Designing a minibinder against a Sneathiella cytochrome c

The target was a cytochrome c from Sneathiella, with this sequence: MKVMLTKTAVAMLAGAALFMGIATAHSESTGNAEADFRIAEMKKLGMNMGAIGKVAKGEMSYSDSLNDNAMQIAEIAANMGKLFPEGSGVEASRAKPEIWTEKDAFQKDIENLQAAATQLVAAVKTGDQAMIGAALKETGGTCGACHKQFRKPKD

The starting binder was a helical protein of 63 residues: DDYDDVELMFYEMARDSYRDNPDSLSPETREKVSRALDAYEKNGIRGFFRVISLDDLAEVFIA

Modelled complex:
């Protein structure tokens, strides 16, 4: 009875110290937790776009794991509006205030992304390299259109 | 065809990110993109992708 508690306490302390020592800080902080989360999710989206792009270019063979990549893009797209809460438009994040003042236009860009991501999931399911490439181009196009409207230039 | 369009899409995302929001890119990615854009000026889109790969371009999607 009493012996089980002491054994588990020792193991947890050792494991926690090792993981903290290995973690590298690759994320940059904007000073705003909501903006930092948005940046990480967009990077995750970009990693999935790149993985699918390698298959579309013929650099990698298709595998069923590509469906997981497409589903992650669709999940991020489905939650895209939640990534831009009011107050998360700090200077370091470069998000334009028009995201929060031109809500109808921003919502339309989100809906275009969501529709393209849905088509990408369907295209990846087919395993057809040409269909995957076309859907990926369309998805990237919706990302670029939103960026042109709602991402600040440097100056 | 669609294959070439995928490369163009990634190139445009990288060009726009570097021009418009370079601070969204980690210093390592920013430097690779800068060198790839220089290579684009000399050798076009094929020059760009000789310097940088799709694995390097995740951050160009940061909004």
């Amino acid at each position: 009875m009493k012996v089980m508690l002491t054994k588990t306490a020792v193991a947890m302390l050792a494991g926690a110290a090792l993981f903290m020592g290995i973690a590298t800080a690759h994320s940059e902080s904007t000073g705003n937790a909501e903006a930092d989360f948005r940046i990480a999710e967009m990077k995750k989206l970009g990693m999935n776009m790149g993985a699918i792009g390698k298959v579309a270019k013929g650099e990698m063979s298709y595998s069923d794991s590509l469906n997981d990549n497409a589903m992650q893009i669709a999940e991020i797209a489905a939650n895209m509006g939640k990534l831009f809460p009011e107050g998360s438009g700090v200077e370091a994040s470069r998000a334009k205030p028009e995201i929060w003042t031109e809500k109808d236009a921003f919502q339309k860009d989100i809906e275009n992304l969501q529709a393209a991501a849905t088509q990408l999931v369907a295209a990846v399911k087919t395993g057809d390299q040409a269909m995957i490439g076309a859907a990926l181009k369309e998805t990237g196009g919706t990302c670029g259109a939103c960026h042109k409207q709602f991402r600040k230039p440097k100056d | 065809d669609d294959y070439d369009d995928v490369e163009l899409m990634f190139y445009e995302m990288a060009r726009d990110s570097y021009r418009d929001n370079p601070d969204s890119l980690s210093p390592e990615t920013r430097e690779k993109v800068s060198r790839a854009l220089d290579a684009y000026e000399k050798n076009g889109i094929r020059g760009f992708f000789r310097v940088i790969s799709l694995d390097d371009l995740a951050e160009v999607f940061i909004a």

The site covered two largely helical stretches of the target, Arg38 to Lys57 and Gly133 to Phe150, together with the tail from Arg151 onward and a loop around Arg94. Glycines and hydrophobic residues lay among many basic side chains, and the binder faced them mainly with its first and fourth helices. All structures and binding effects described here were computed, and none was measured. Each design was compared with the parent sequence, meaning the best one up to that point.

The first design was Leu25Lys + Ala58Phe. Leu25, in a binder loop, had no steady contact, while Ala58 in the fourth helix lay against the target's Gly46 and Met47. The pair scored far below the parent sequence, and no reliable complex emerged. An alanine facing a helical glycine allows a close approach that a phenyl ring could block, although the lysine may also have contributed.

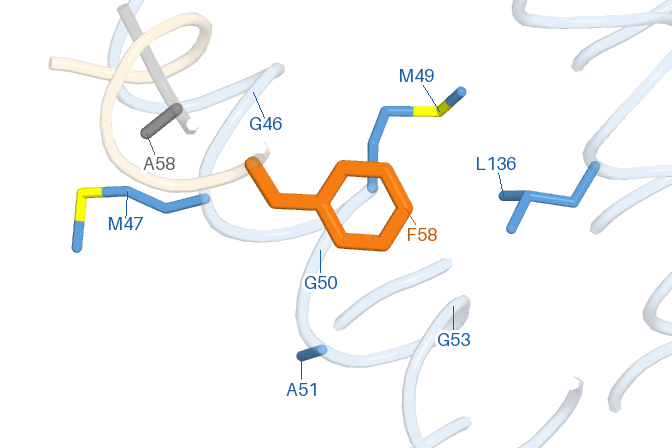
Ala58Phe, laid onto the parent's pose near target Gly46, Met47 and Gly50, with the old side chain in gray, the new one in orange and target residues in blue. In every panel, a dashed line is a polar contact in that particular model; only those that persist from model to model count as bonds in the text.

Leu54Val shortened a side chain in the fourth helix that rested on the target's Gly53, Lys54 and Lys57. Predicted binding was about the same, so the parent sequence stayed. Valine kept both lysines and met Gly50 in place of Gly53, while binder Asp5 lost its salt bridge to target Lys137. The patch apparently accepted either aliphatic shape.

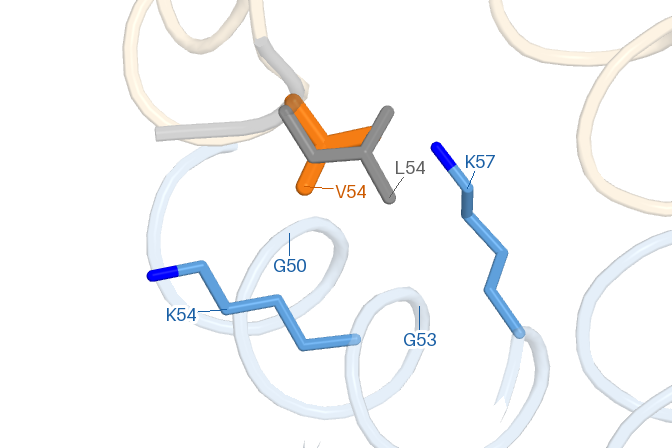
Leu54Val beside target Gly50, Gly53, Lys54 and Lys57.

Phe10Leu + Asp16Ser altered the first helix, where Phe10 covered the target's Met49 and Gly50 and Asp16 only grazed its Lys148. The design was predicted to bind far worse and had no dependable placement. Leucine may have covered the flat glycine surface less well than a ring, and serine gave up a negative charge near a lysine. The two effects could not be separated.

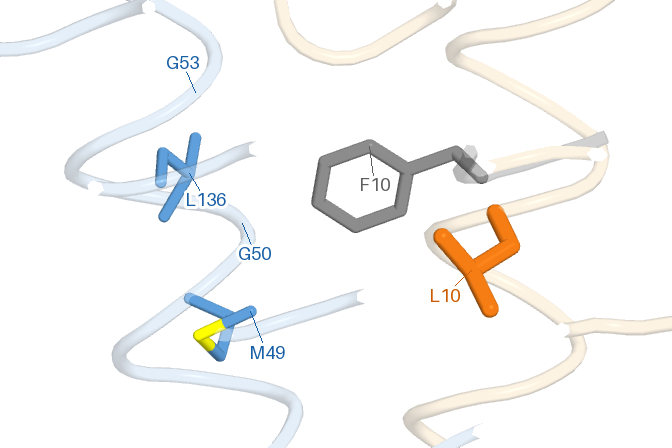
Phe10Leu with target Met49, Gly50, Gly53 and Leu136.

In Asp20Glu + Phe61Lys, the original aspartate touched Pro153 in the target's tail, and the phenylalanine sat among its Leu45, Gly46, Met49 and Cys143. The predicted effect was strongly negative, leaving the binding mode uncertain. Lysine was the likelier cause, since it would put a charge into a nonpolar hollow, whereas glutamate only lengthened an existing acid.

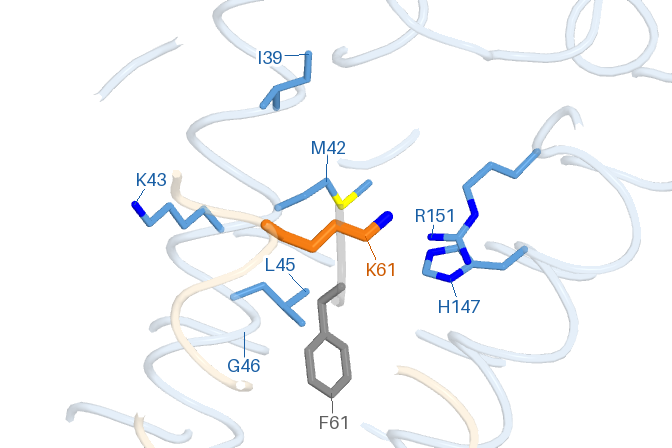
Phe61Lys, laid onto the parent's pose near target Met42, Leu45, Gly46 and His147.

Pro22Glu + Phe49Gly replaced a loop proline with no lasting target contact and a third-helix phenylalanine that just brushed the target's Lys57. This design scored far below the parent sequence and gave no trustworthy pose. Lost contacts hardly explained that. Glycine favors helices poorly and proline stiffens loops, so the binder's own fold may have suffered.

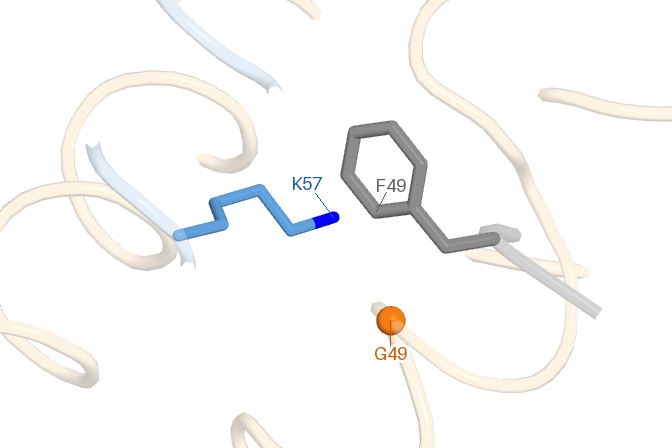
Phe49Gly near target Lys57.

Next came Asn21Ser + Leu54Phe. Asn21, in the loop after the first helix, touched the target's Arg94 and Arg151, and Leu54 lay on its Gly53, Lys54 and Lys57. The modelled interaction got stronger, and the design became the parent sequence. Ser21 retained only Arg151, while Phe54 kept the leucine's partners and added target Gly50 and Glu59. A ring could plausibly spread over the glycines and the hydrocarbon stems of the lysines, but the serine may have shared in the gain.

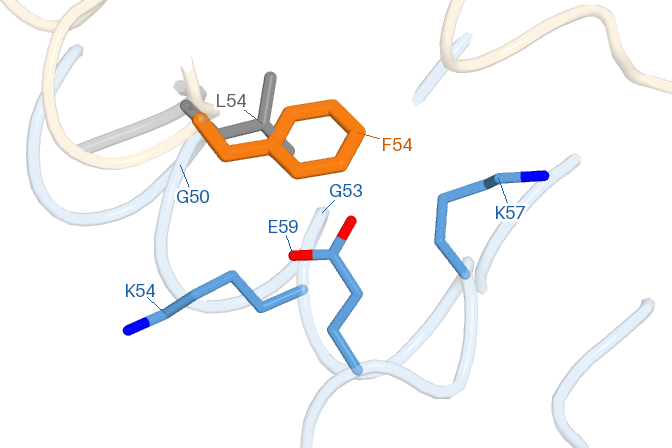
Leu54Phe against target Gly50, Gly53, Lys54, Lys57 and Glu59.

Ile62Tyr changed the binder's penultimate residue, which nestled against the target's Ile39, Met42 and Lys43 and hydrogen-bonded to Arg151 through its backbone. The substitution was predicted to impair binding severely, and no convincing complex remained. Tyrosine was probably too long and rigid for a space that suited a compact, branched side chain.

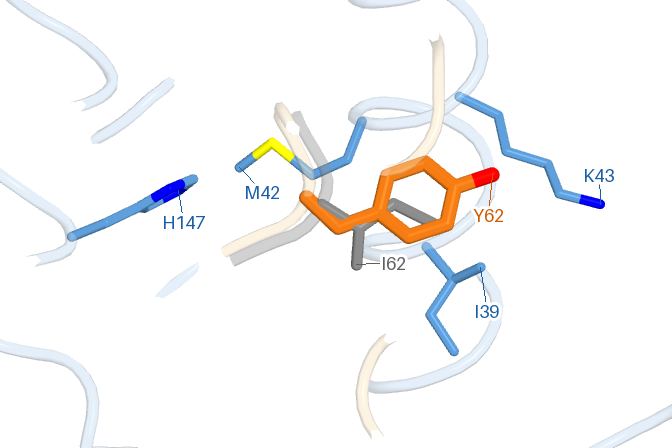
Ile62Tyr beside target Ile39, Met42, Lys43 and His147.

Asp5Asn + Phe54Ile removed a first-helix charge next to the target's Lys137 and the ring spanning its Gly50 to Glu59 patch. The design scored below the parent sequence. Asn5 still touched Lys137, and Ile54 kept the glycines and lysines but no longer reached target Glu59. Weaker electrostatic attraction, thinner coverage of the patch, or both could have been responsible.

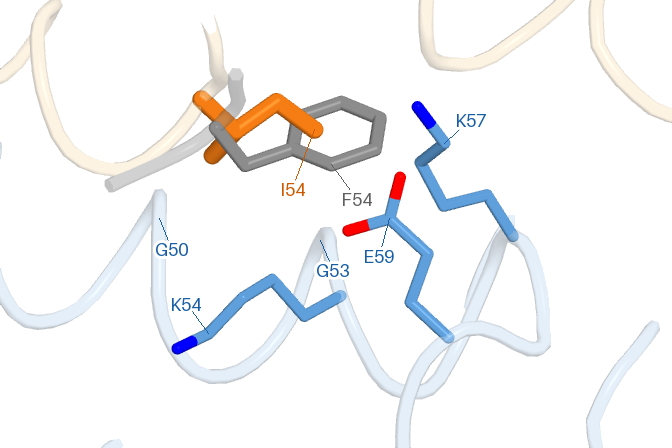
Phe54Ile with target Gly50, Gly53, Lys54, Lys57 and Glu59.

Tyr3Arg + Phe49Tyr involved a tyrosine near the binder's N-terminus, by then only skimming the target's Lys57, and a phenylalanine with no steady contact. The pair was predicted to bind better, and both substitutions were carried forward. Arg3 lay along Lys57 and hydrogen-bonded to its backbone, while Tyr49 made only glancing contact with it. Elsewhere, binder Phe61 gained a backbone hydrogen bond to target His147, and Phe54 lost target Glu59. Arginine's reach to a backbone carbonyl offered a reasonable explanation, though it was never tested alone.

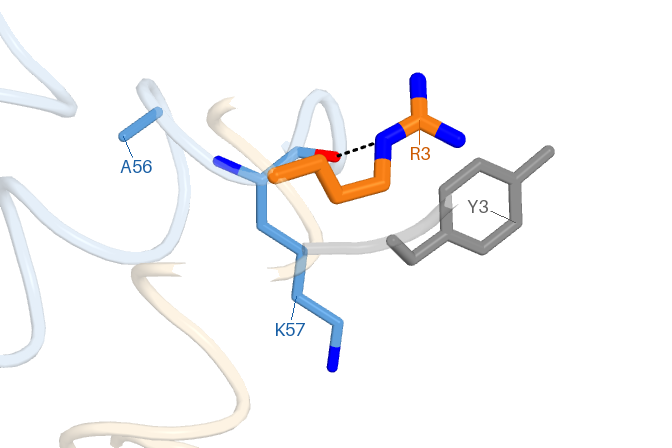
Tyr3Arg near target Ala56 and Lys57, with the old binder laid onto the new pose.

Asp20Ser + Ile62Tyr changed two residues whose backbones hydrogen-bonded to the target's tail, Asp20 to Lys154 and Ile62 to Arg151. Ile62 also still contacted target Ile39, Met42 and Lys43. The modelled interaction got much weaker, without a credible pose. Tyrosine had done the same by itself, so the result said little about serine at position 20.

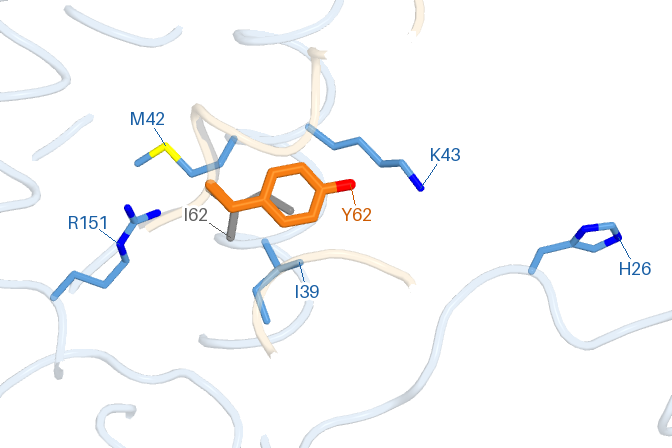
Ile62Tyr among target His26, Ile39, Met42, Lys43 and Arg151.

In Tyr49Trp + Val60Asn, the outgoing tyrosine lay at the fringe of the target's Lys57, and the fourth-helix valine bonded to its Arg151 through the backbone. The predicted effect was strongly negative, and the binder could not be placed reliably. Neither old side chain had much target contact to lose. A bulkier ring or a polar replacement for valine may instead have disturbed the binder's internal packing.

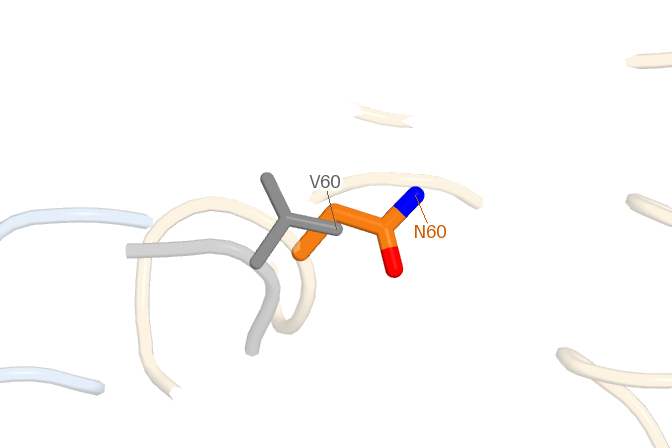
Val60Asn, with no target residue close enough to be drawn.

Ala63Met lengthened the binder's C-terminal residue, which made only faint contact with the target's Arg38, Met42, His147 and Arg151. It was predicted to improve binding and joined the parent sequence. Methionine settled against target Met42, Phe84, Phe106, Cys146, His147, Phe150 and Arg151. Its flexible, nonpolar side chain seemed to fill an aromatic-lined pocket that alanine had left largely empty, and here the gain belonged to a single substitution.

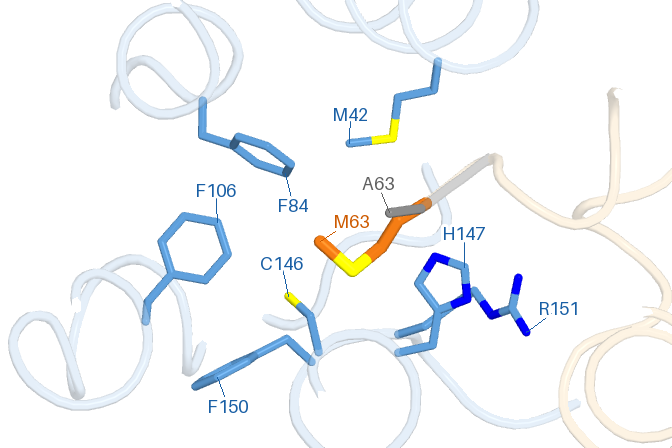
Ala63Met with target Met42, Phe84, Phe106, Cys146, His147, Phe150 and Arg151.

Arg19His exchanged a first-helix residue at the edge of the target's Lys154. The design scored level with the parent sequence and was not kept. Histidine touched that lysine just as lightly, suggesting that this position added little to the interface.

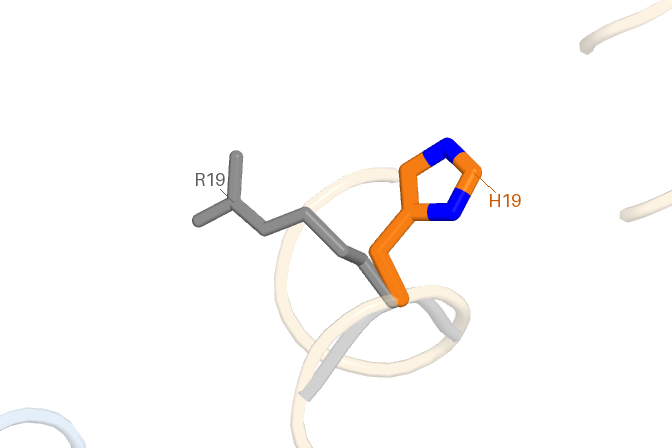
Arg19His, with no target residue near enough to be shown.

Ser21Glu + Phe54His altered both ends of the site. Ser21 now touched the target's Arg151 and hydrogen-bonded to the backbone of Lys152, and Phe54 covered its Gly50, Gly53, Lys54 and Lys57. The design was predicted to bind far worse. Glu21 reached Arg94 and Arg151 but lacked the hydrogen bond, and binder Asp20 and Pro22 lost their hold on target Lys154. His54 kept the phenylalanine's partners. A displaced loop, a more polar ring, or the two together may have caused the drop.

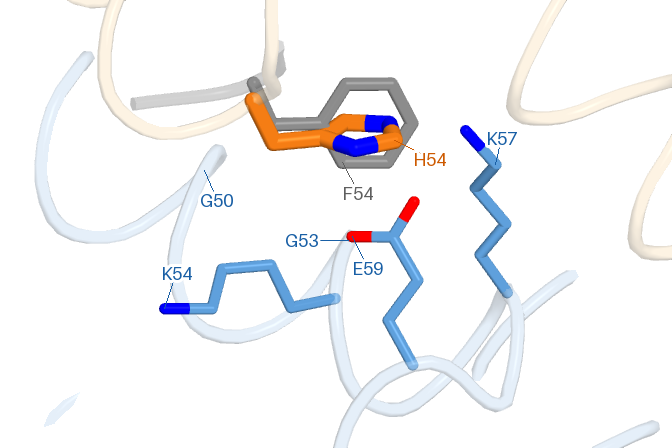
Phe54His beside target Gly50, Gly53, Lys54, Lys57 and Glu59.

Ser21Gln changed only the serine, with its contact to the target's Arg151 and its bond to the Lys152 backbone. It scored below the parent sequence. Like glutamate, glutamine touched Arg94 and Arg151 without making that bond, and binder Met13 came away from target Cys143 and Gly144. A short hydroxyl side chain probably let the loop sit closer to the tail than these longer ones did.

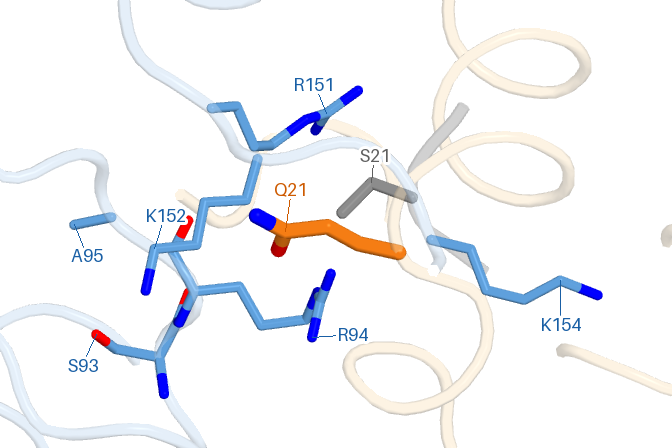
Ser21Gln near target Arg94, Arg151, Lys152 and Lys154.

Val6Arg + Pro27Lys replaced a first-helix valine resting on the target's Gly133 and Leu136 and a second-helix proline away from the interface. The modelled interaction got weaker. Arg6 traded Leu136 for Ala134, and Lys27 found no steady partner. Binder Glu7 also lost its salt bridge to target Lys57. A long, charged side chain likely suited the small nonpolar spot poorly, though both substitutions added positive charge opposite a basic site.

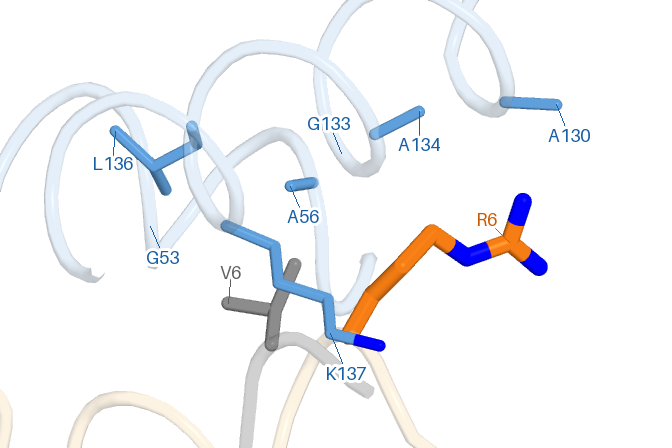
Val6Arg with target Gly133, Ala134, Leu136 and Lys137.

The best design overall carried Tyr3Arg + Asn21Ser + Phe49Tyr + Leu54Phe + Ala63Met. It was predicted to bind far better than the starting binder, with a confidently modelled interface and this sequence: DDRDDVELMFYEMARDSYRDSPDSLSPETREKVSRALDAYEKNGIRGFYRVISFDDLAEVFIM

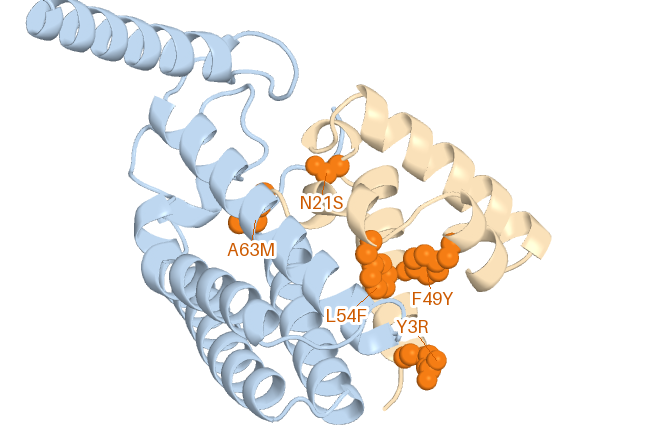
The whole final complex, with the target in pale blue, the binder in pale orange and the side chains that differ from the start as orange spheres.

The predictions favored a hydrophobic C-terminal anchor on the binder: Phe61 against the target's Leu45 and Met49, Ile62 against its Ile39 and Met42, and Met63 in the pocket by its Phe84, Phe106 and Phe150. Single substitutions supported isoleucine over tyrosine at 62, methionine over alanine at 63, and serine over glutamine at 21, beside the target's tail. Evidence from paired changes, and therefore less certain, favored phenylalanine at 10 and 54 over the target's glycines, small nonpolar residues at 6 and 58, and arginine at 3 reaching the backbone of target Lys57. Around this core, binder Asp5, Glu7, Asp16, Asp55 and Glu59 formed modelled salt bridges with target Lys137, Lys57, Lys148, Lys54 and Lys43, respectively. The predictions argued against bulk at 58 or 62, positive charge at 6 or 61, and long side chains at 21. They also suggested caution at 49 and 60, where side chains with little target contact may have been supporting the binder's fold.